Substitutions in a minibinder against a bacterial ArsR family transcriptional regulator

The target was a bacterial ArsR family transcriptional regulator.

Target sequence: MILDTVDLPAEDPMTAAACLFHGFSDRSRLVILQHLLLGEHRVVELTDHLGLAQSTVSKHLACLRDCGLVTSRPQGRASIFSVTHPEATAQLLSAAETLLDLTGFAVTLCPNHGMSTHE

Starting binder sequence: MDELLEILLKALKVNEAVFYYFVRIQLRAYASAEERDELIEKLKATDSYEDRKAIVKEFIEEIEAR

Predicted complex (target, then binder):
């Protein structure tokens, strides 16, 4: 891992923003972030909370790390995950809840996540 | 209900932004958006953990009484 993620969001601000929002755009990843906002966790603890296979949770954690939303450190034989910027992440998620309240929880879908707007 | 209070108090110990987020999501099934906004504004007006804890407990008790 360590590095390679070069997912830099880097060279284009719109690509960086899209990558960030991609991290939030999955129900399981949102639940993982909610648990990690309450405290750091090992992968196995998250699988117990979500009832998902460990390989699936690990893929979600990798996506969240690539988007800059979580980080990990070794602890013994395991990796411990935490939110990189918990205050900012919680502020964004709160704003999203306000927006959902305003839209009445309409599931407004962009039919093409990621590339919806070329003509 | 004790689980709901436990989650909210755990979030309170992390930081205020995490706490307000968990107030919004954990109380969504029990309170309207307006009620949750009013609760958050009341919590923002307080500085102490004990006052915030008391406000949260009172709100949960009121919900249980519905």
């Amino acid at each position: 891992m360590i590095l390679d993620t070069v997912d830099l969001p880097a060279e284009d601000p719109m690509t960086a923003a899209a990558c960030l929002f991609h991290g939030f755009s999955d129900r399981s990843r949102l639940v993982i972030l909610q648990h990690l906002l309450l405290g750091e966790h090992r992968v196995v603890e998250l699988t117990d909370h979500l009832g998902l296979a460990q390989s699936t949770v690990s893929k979600h954690l990798a996506c969240l790390r690539d988007c800059g939303l979580v980080t990990s450190r070794p602890q013994g034989r395991a990796s411990i995950f935490s939110v990189t910027h918990p205050e900012a992440t919680a502020q964004l998620l709160s704003a999203a809840e306000t927006l959902l309240d305003l839209t009445g929880f309409a599931v407004t879908l962009c039919p093409n996540h990621g590339m919806s707007t070329h003509e | 209900m004790d689980e709901l209070l436990e989650i909210l108090l755990k979030a309170l110990k992390v930081n205020e932004a995490v706490f307000y987020y968990f107030v919004r999501i954990q109380l969504r099934a029990y309170a309207s958006a307006e009620e949750r906004d009013e609760l958050i504004e009341k919590l923002k007006a307080t500085d102490s953990y004990e006052d915030r804890k008391a406000i949260v407990k009172e709100f949960i008790e009121e919900i249980e009484a519905r």

Every structure and binding outcome here came from computation, and none was measured.

The first substitution modeled was V18I, and it appeared to leave binding to the target about the same. In the starting design, V18 in the binder's second helix lay against target L37, P86 and A90. Isoleucine kept L37 and A90 but gave up P86, and binder I25 lost contact with target Q34. This nonpolar patch seemed to accept either branched side chain. The starting design remained the current lead.

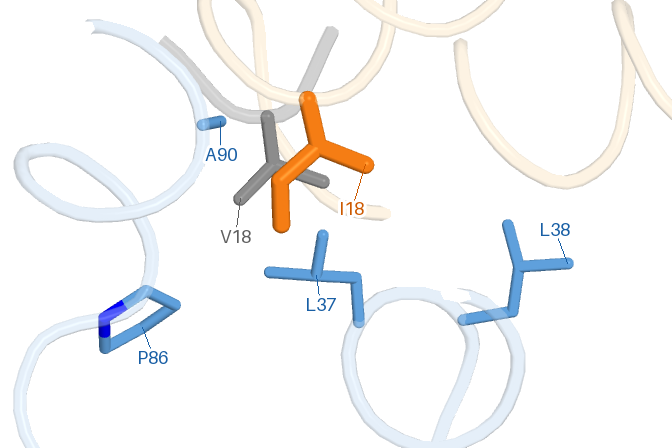
V18I beside target L37, L38, P86 and A90, with the old side chain in gray, the new one in orange and target residues in blue. Each close-up shows one of several predicted models, with close polar atoms joined by dashes; the discussion ignores those that don't recur across predictions.

Under Y21E, predicted affinity for the target went down sharply. Y21, in the second helix, had hydrogen bonded to target Q34 and rested against Q34, L37 and L93. The glutamate variant could not be placed reliably on the target. It probably suffered both from losing the ring and from bringing a charge up to the target's leucines.

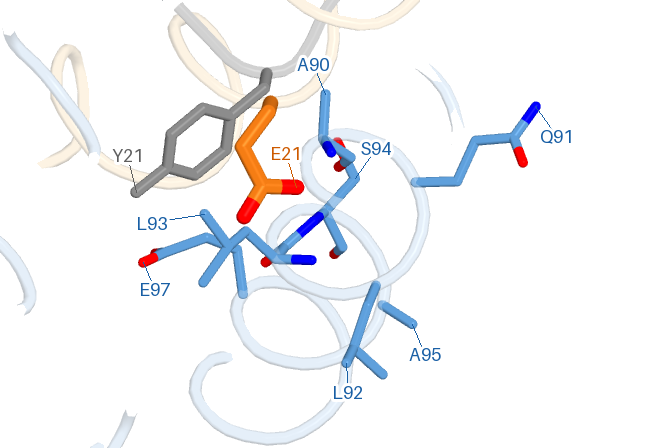
Y21E laid onto the earlier design's pose, near target A90, L93, S94 and E97.

F22R left the binder's predicted hold on the target much looser than the current lead's. F22, next along the helix, had covered target Q34, L37 and L38, and with arginine no dependable bound structure emerged. A charged group is costly to bury against leucines, which was the likely difficulty.

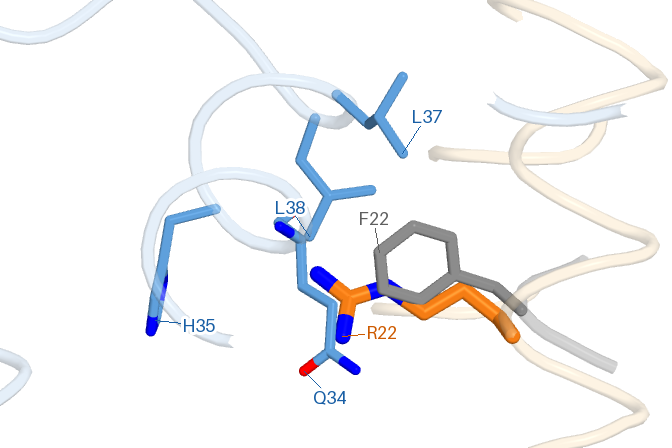
F22R superimposed on the earlier design's pose, with target Q34, H35, L37 and L38.

It seemed that I25R left predicted affinity higher. I25, in the second helix, had touched target Q34 and E97, whereas arginine lay along E97 and formed a salt bridge with it. Binder R28 also gained a hydrogen bond to the backbone of target E97, while binder V18 lost contact with target P86. A longer side chain may have seated this end of the helix better. The variant became the current lead.

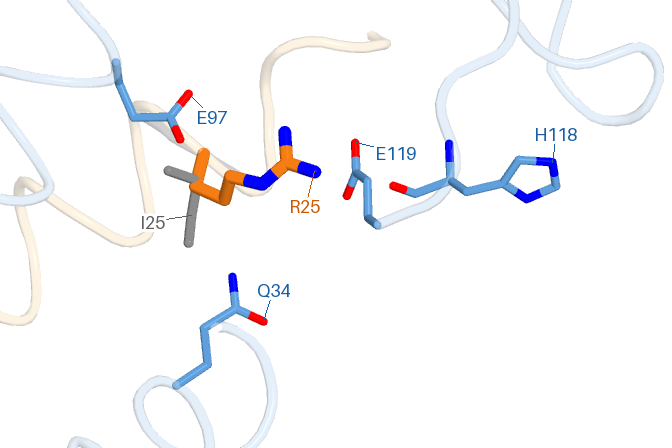
I25R with the old binder laid onto the new pose, showing target Q34, E97, H118 and E119.

Benchmarked against the current lead, the F22M variant ranked about equally for predicted binding. Methionine kept the ring's contacts with target Q34 and L38 but not with L37. A flexible nonpolar side chain could apparently stand in for the aromatic one, though the substitution was not carried forward.

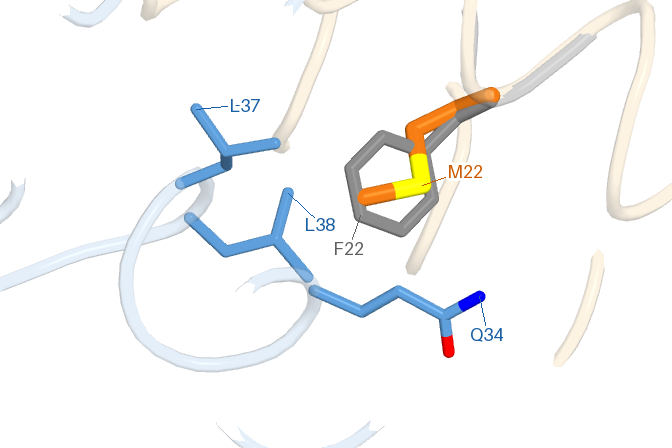
F22M next to target Q34, L37 and L38.

With R28L introduced, the binder's computed affinity fell steeply. From the second helix, R28 had formed salt bridges with target E97 and D101 and a hydrogen bond to the E97 backbone. Leucine merely grazed D101. Its side chain can neither pair with an acid nor donate a hydrogen bond, which plausibly explained so large a loss at this acidic patch.

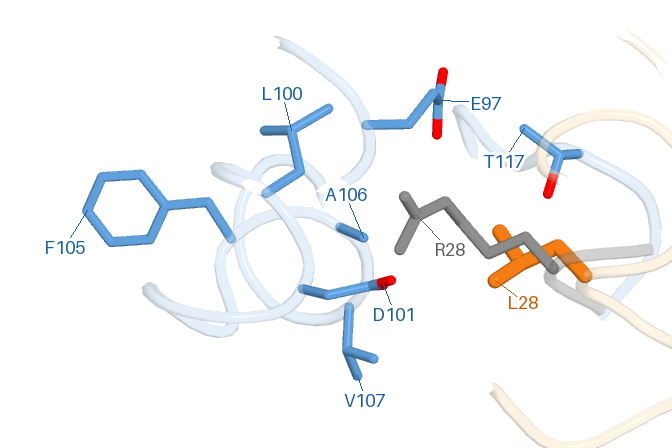
R28L among target residues including E97, L100, D101 and F105.

The substitution modeled next was I60V, which appeared to leave binding essentially unaffected. Position 60 sat in the binder's fourth helix, and neither residue there made lasting contact with the target. Removing a methyl group away from the interface seemed to matter little, and the current lead kept I60.

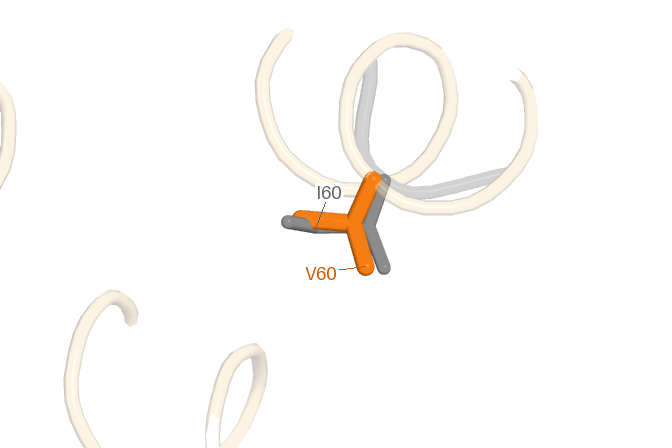
I60V, with no target residue near enough to be drawn.

Under R25F, predicted affinity held roughly steady. Phenylalanine gave up the arginine's salt bridge with target E97, but still lay against that residue and also reached target Q34. A positive charge was therefore not essential here, and the ring's packing may have made up for it. Both residues reach farther than the original isoleucine, a possible common advantage. R25 was retained.

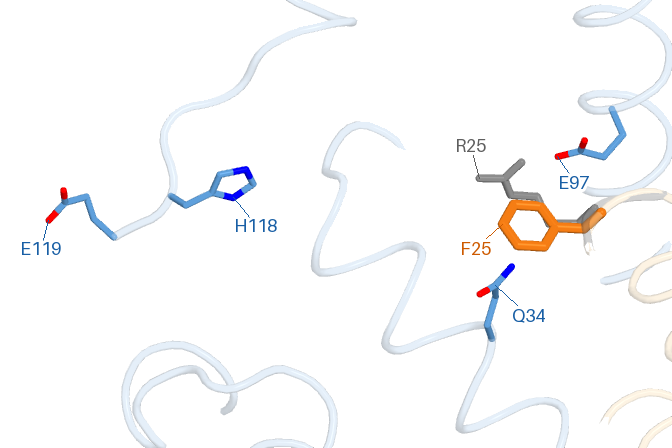
R25F with target Q34, E97, H118 and E119.

A11F made the predicted hold on the target far looser than that of the current lead. A11, in the binder's first helix, had only brushed target L38, and the variant had no convincing bound arrangement. So slight a contact did not explain the loss, although a bulky ring might have crowded the interface or the binder's own helices.

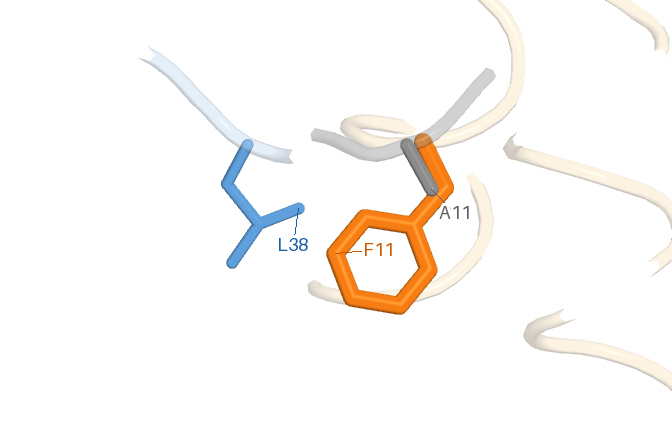
A11F near target L38.

It seemed that V18L, Y20E and R25E together left predicted affinity much lower. In the second helix, V18 had rested on target L37, Y20 had skimmed target S94, and R25 had paired with target E97. No trustworthy complex was obtained for the variant. The new glutamates may have been repelled by the target's acidic patch, but the effect could not be assigned to any one substitution.

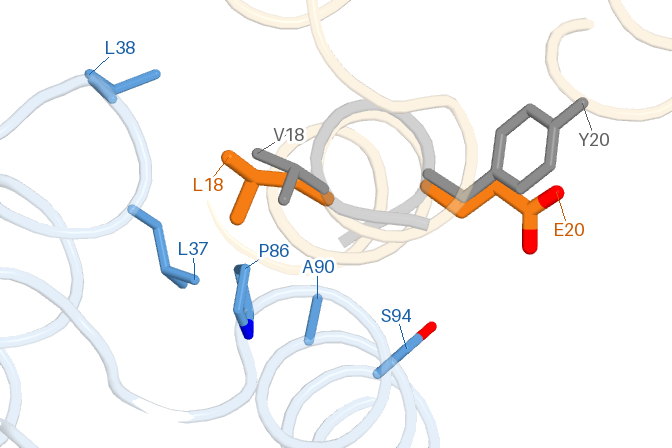
V18L and Y20E laid onto the earlier design's pose, with target L37, L38, P86, A90 and S94.

Compared with the current lead, the Y20A variant ranked higher for predicted binding. Alanine, like tyrosine, made only glancing contact with target S94. Elsewhere, binder K10 no longer packed against target L38, nor binder R24 against S94. The contacts did not account for the gain, though the large ring was evidently dispensable. This variant, carrying I25R and Y20A, became the current lead.

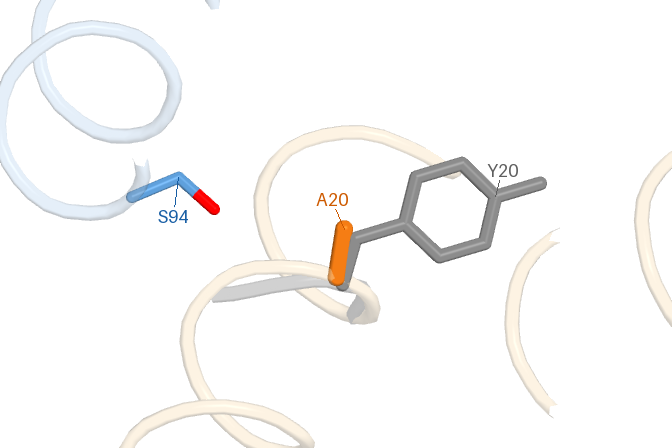
Y20A beside target S94.

With F22I introduced, the binder's predicted affinity fell. Isoleucine kept target Q34 and L38 and lost L37, but methionine had done the same without penalty. This time binder Y21 also lost its hydrogen bond to target Q34, while binder Q26 gained one to that residue. Isoleucine branches close to the backbone and may have disturbed the fit around Q34 in a way that phenylalanine and methionine did not.

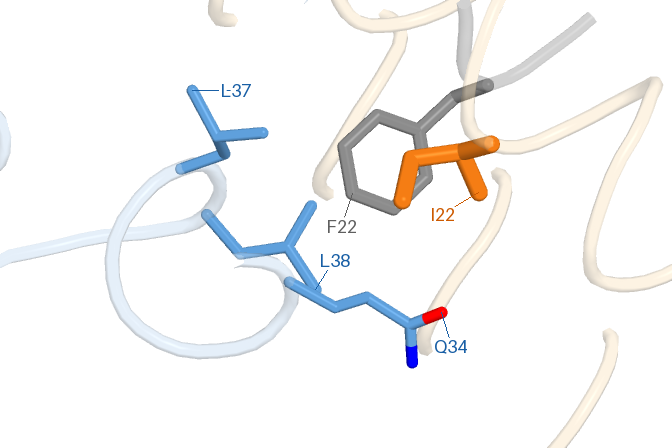
F22I alongside target Q34, L37 and L38.

When K10R was modeled, binding appeared largely unchanged. K10, in the first helix, was by now only in marginal contact with target L38, and arginine settled against that leucine more fully. The substitution preserved the charge, and the added contact seemed to be worth little. It was not adopted.

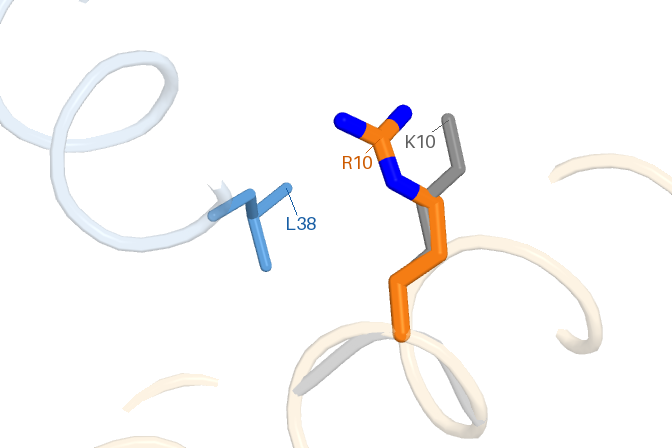
K10R next to target L38.

Under V14K, V18I and Q26F together, predicted affinity went up. In the first helix, K14 lay against target L38 as valine had, presumably through the nonpolar part of its side chain. I18 kept the contacts of V18 with target L37 and A90. In the second helix, F26 packed against target Q34, which glutamine had scarcely reached. That was the clearest change in contacts, and V18I alone had been neutral in the starting design, but no variant isolated the source of the gain. All three substitutions passed into the current lead.

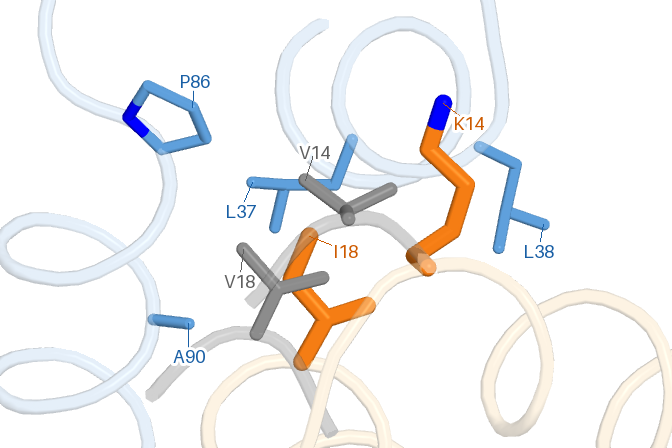
V18I and V14K with target L37, L38, P86 and A90.

A33R left the binder's predicted hold about as it was in the current lead. A33, in the third helix, sat against target D101, and arginine did likewise without forming a salt bridge. Binder Y21 meanwhile lost contact with target A90. Simply placing a positive charge near an acid seemed insufficient, and A33 stayed.

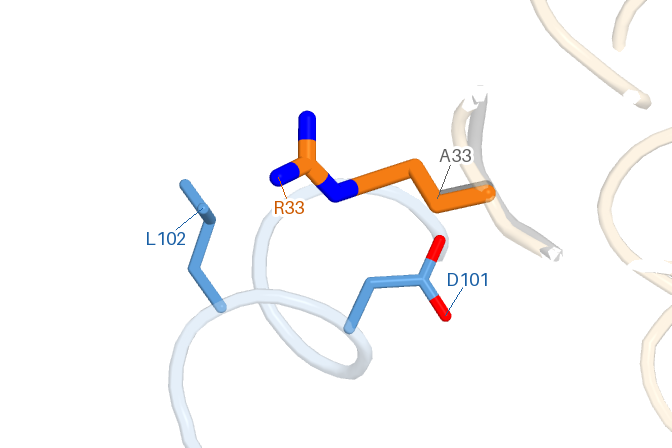
A33R near target D101 and L102.

The combination of I18W, A20H and R36H seemed to leave computed affinity far lower. I18 had fitted against target L37 and A90, A20 had lightly touched target S94, and R36 in the third helix had formed a salt bridge with target D101. The variant's position on the target was too uncertain to show contacts. Tryptophan may have been too large for the patch, and histidine, shorter than arginine and mostly uncharged, may have broken the salt bridge, but these possibilities were not separated.

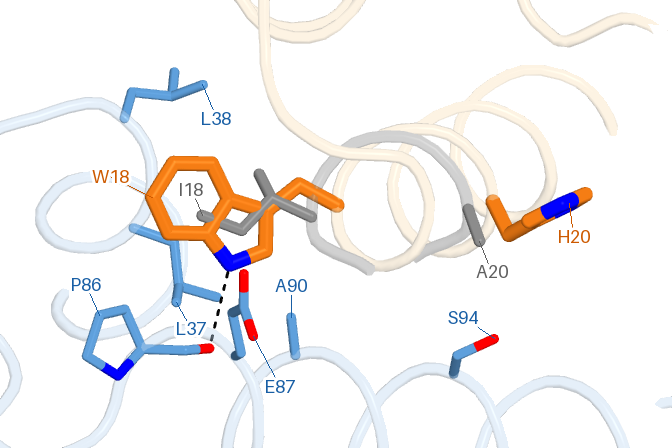
I18W and A20H superimposed on the earlier design's pose, with target L37, L38, P86, E87, A90 and S94.

Benchmarked against the current lead, which now included K14, I18 and F26, a repeat of K10R ranked about equally for predicted binding. Arginine again turned a faint contact with target L38 into a closer one, again without evident benefit. K10 was kept.

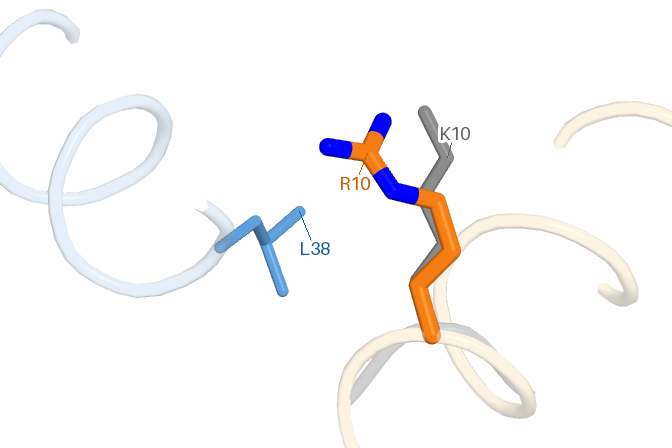
The repeated K10R substitution beside target L38.

With R24V introduced, the binder's predicted affinity fell a long way. R24, in the second helix, had hydrogen bonded to target S94 and lain along target E97. Valine still touched E97 but could not make the hydrogen bond, and binder A33 came away from target D101. The long polar side chain may have helped to position the neighboring part of the binder as well.

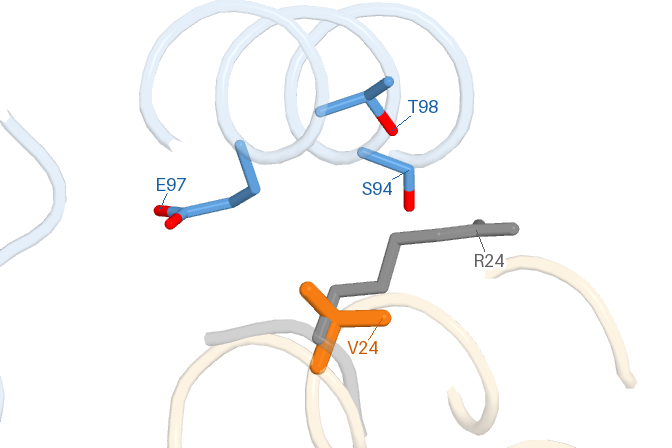
R24V with target S94, E97 and T98.

The best design overall carried V14K, V18I, Y20A, I25R and Q26F. It ranked far above the starting design for predicted binding, and its interface was modeled with confidence.

Final binder sequence: MDELLEILLKALKKNEAIFAYFVRRFLRAYASAEERDELIEKLKATDSYEDRKAIVKEFIEEIEAR

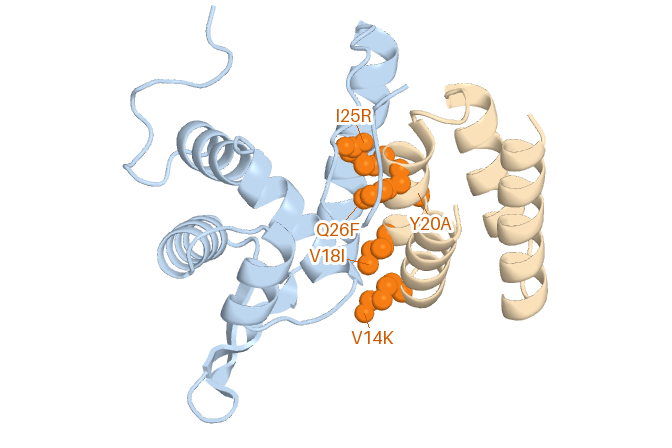
The whole final complex, with the target in pale blue, the binder in pale orange and side chains that differ from the start as orange spheres.

The predictions favored a binder whose second helix met the target's nonpolar and acidic surfaces with matching side chains. Against target L37, L38, A90 and L93, and the adjoining Q34, they favored valine or isoleucine at binder position 18, tyrosine at 21, and phenylalanine or methionine at 22. Against target S94, E97 and D101, they favored arginine at binder positions 24 and 28, with arginine or phenylalanine at 25. Alanine did better than tyrosine at 20. Binder K14 and F26 were supported only as part of a combination, and R36, which paired with target D101, was never changed alone.

The substitutions to avoid, according to the predictions, were those that put a charge at binder position 21 or 22, isoleucine at 22, a bulky ring at 11, or a shorter nonpolar residue in place of R24 or R28. Glutamates at 20 and 25, tryptophan at 18 and histidine at 36 were also suspect, although each was tried only alongside other substitutions.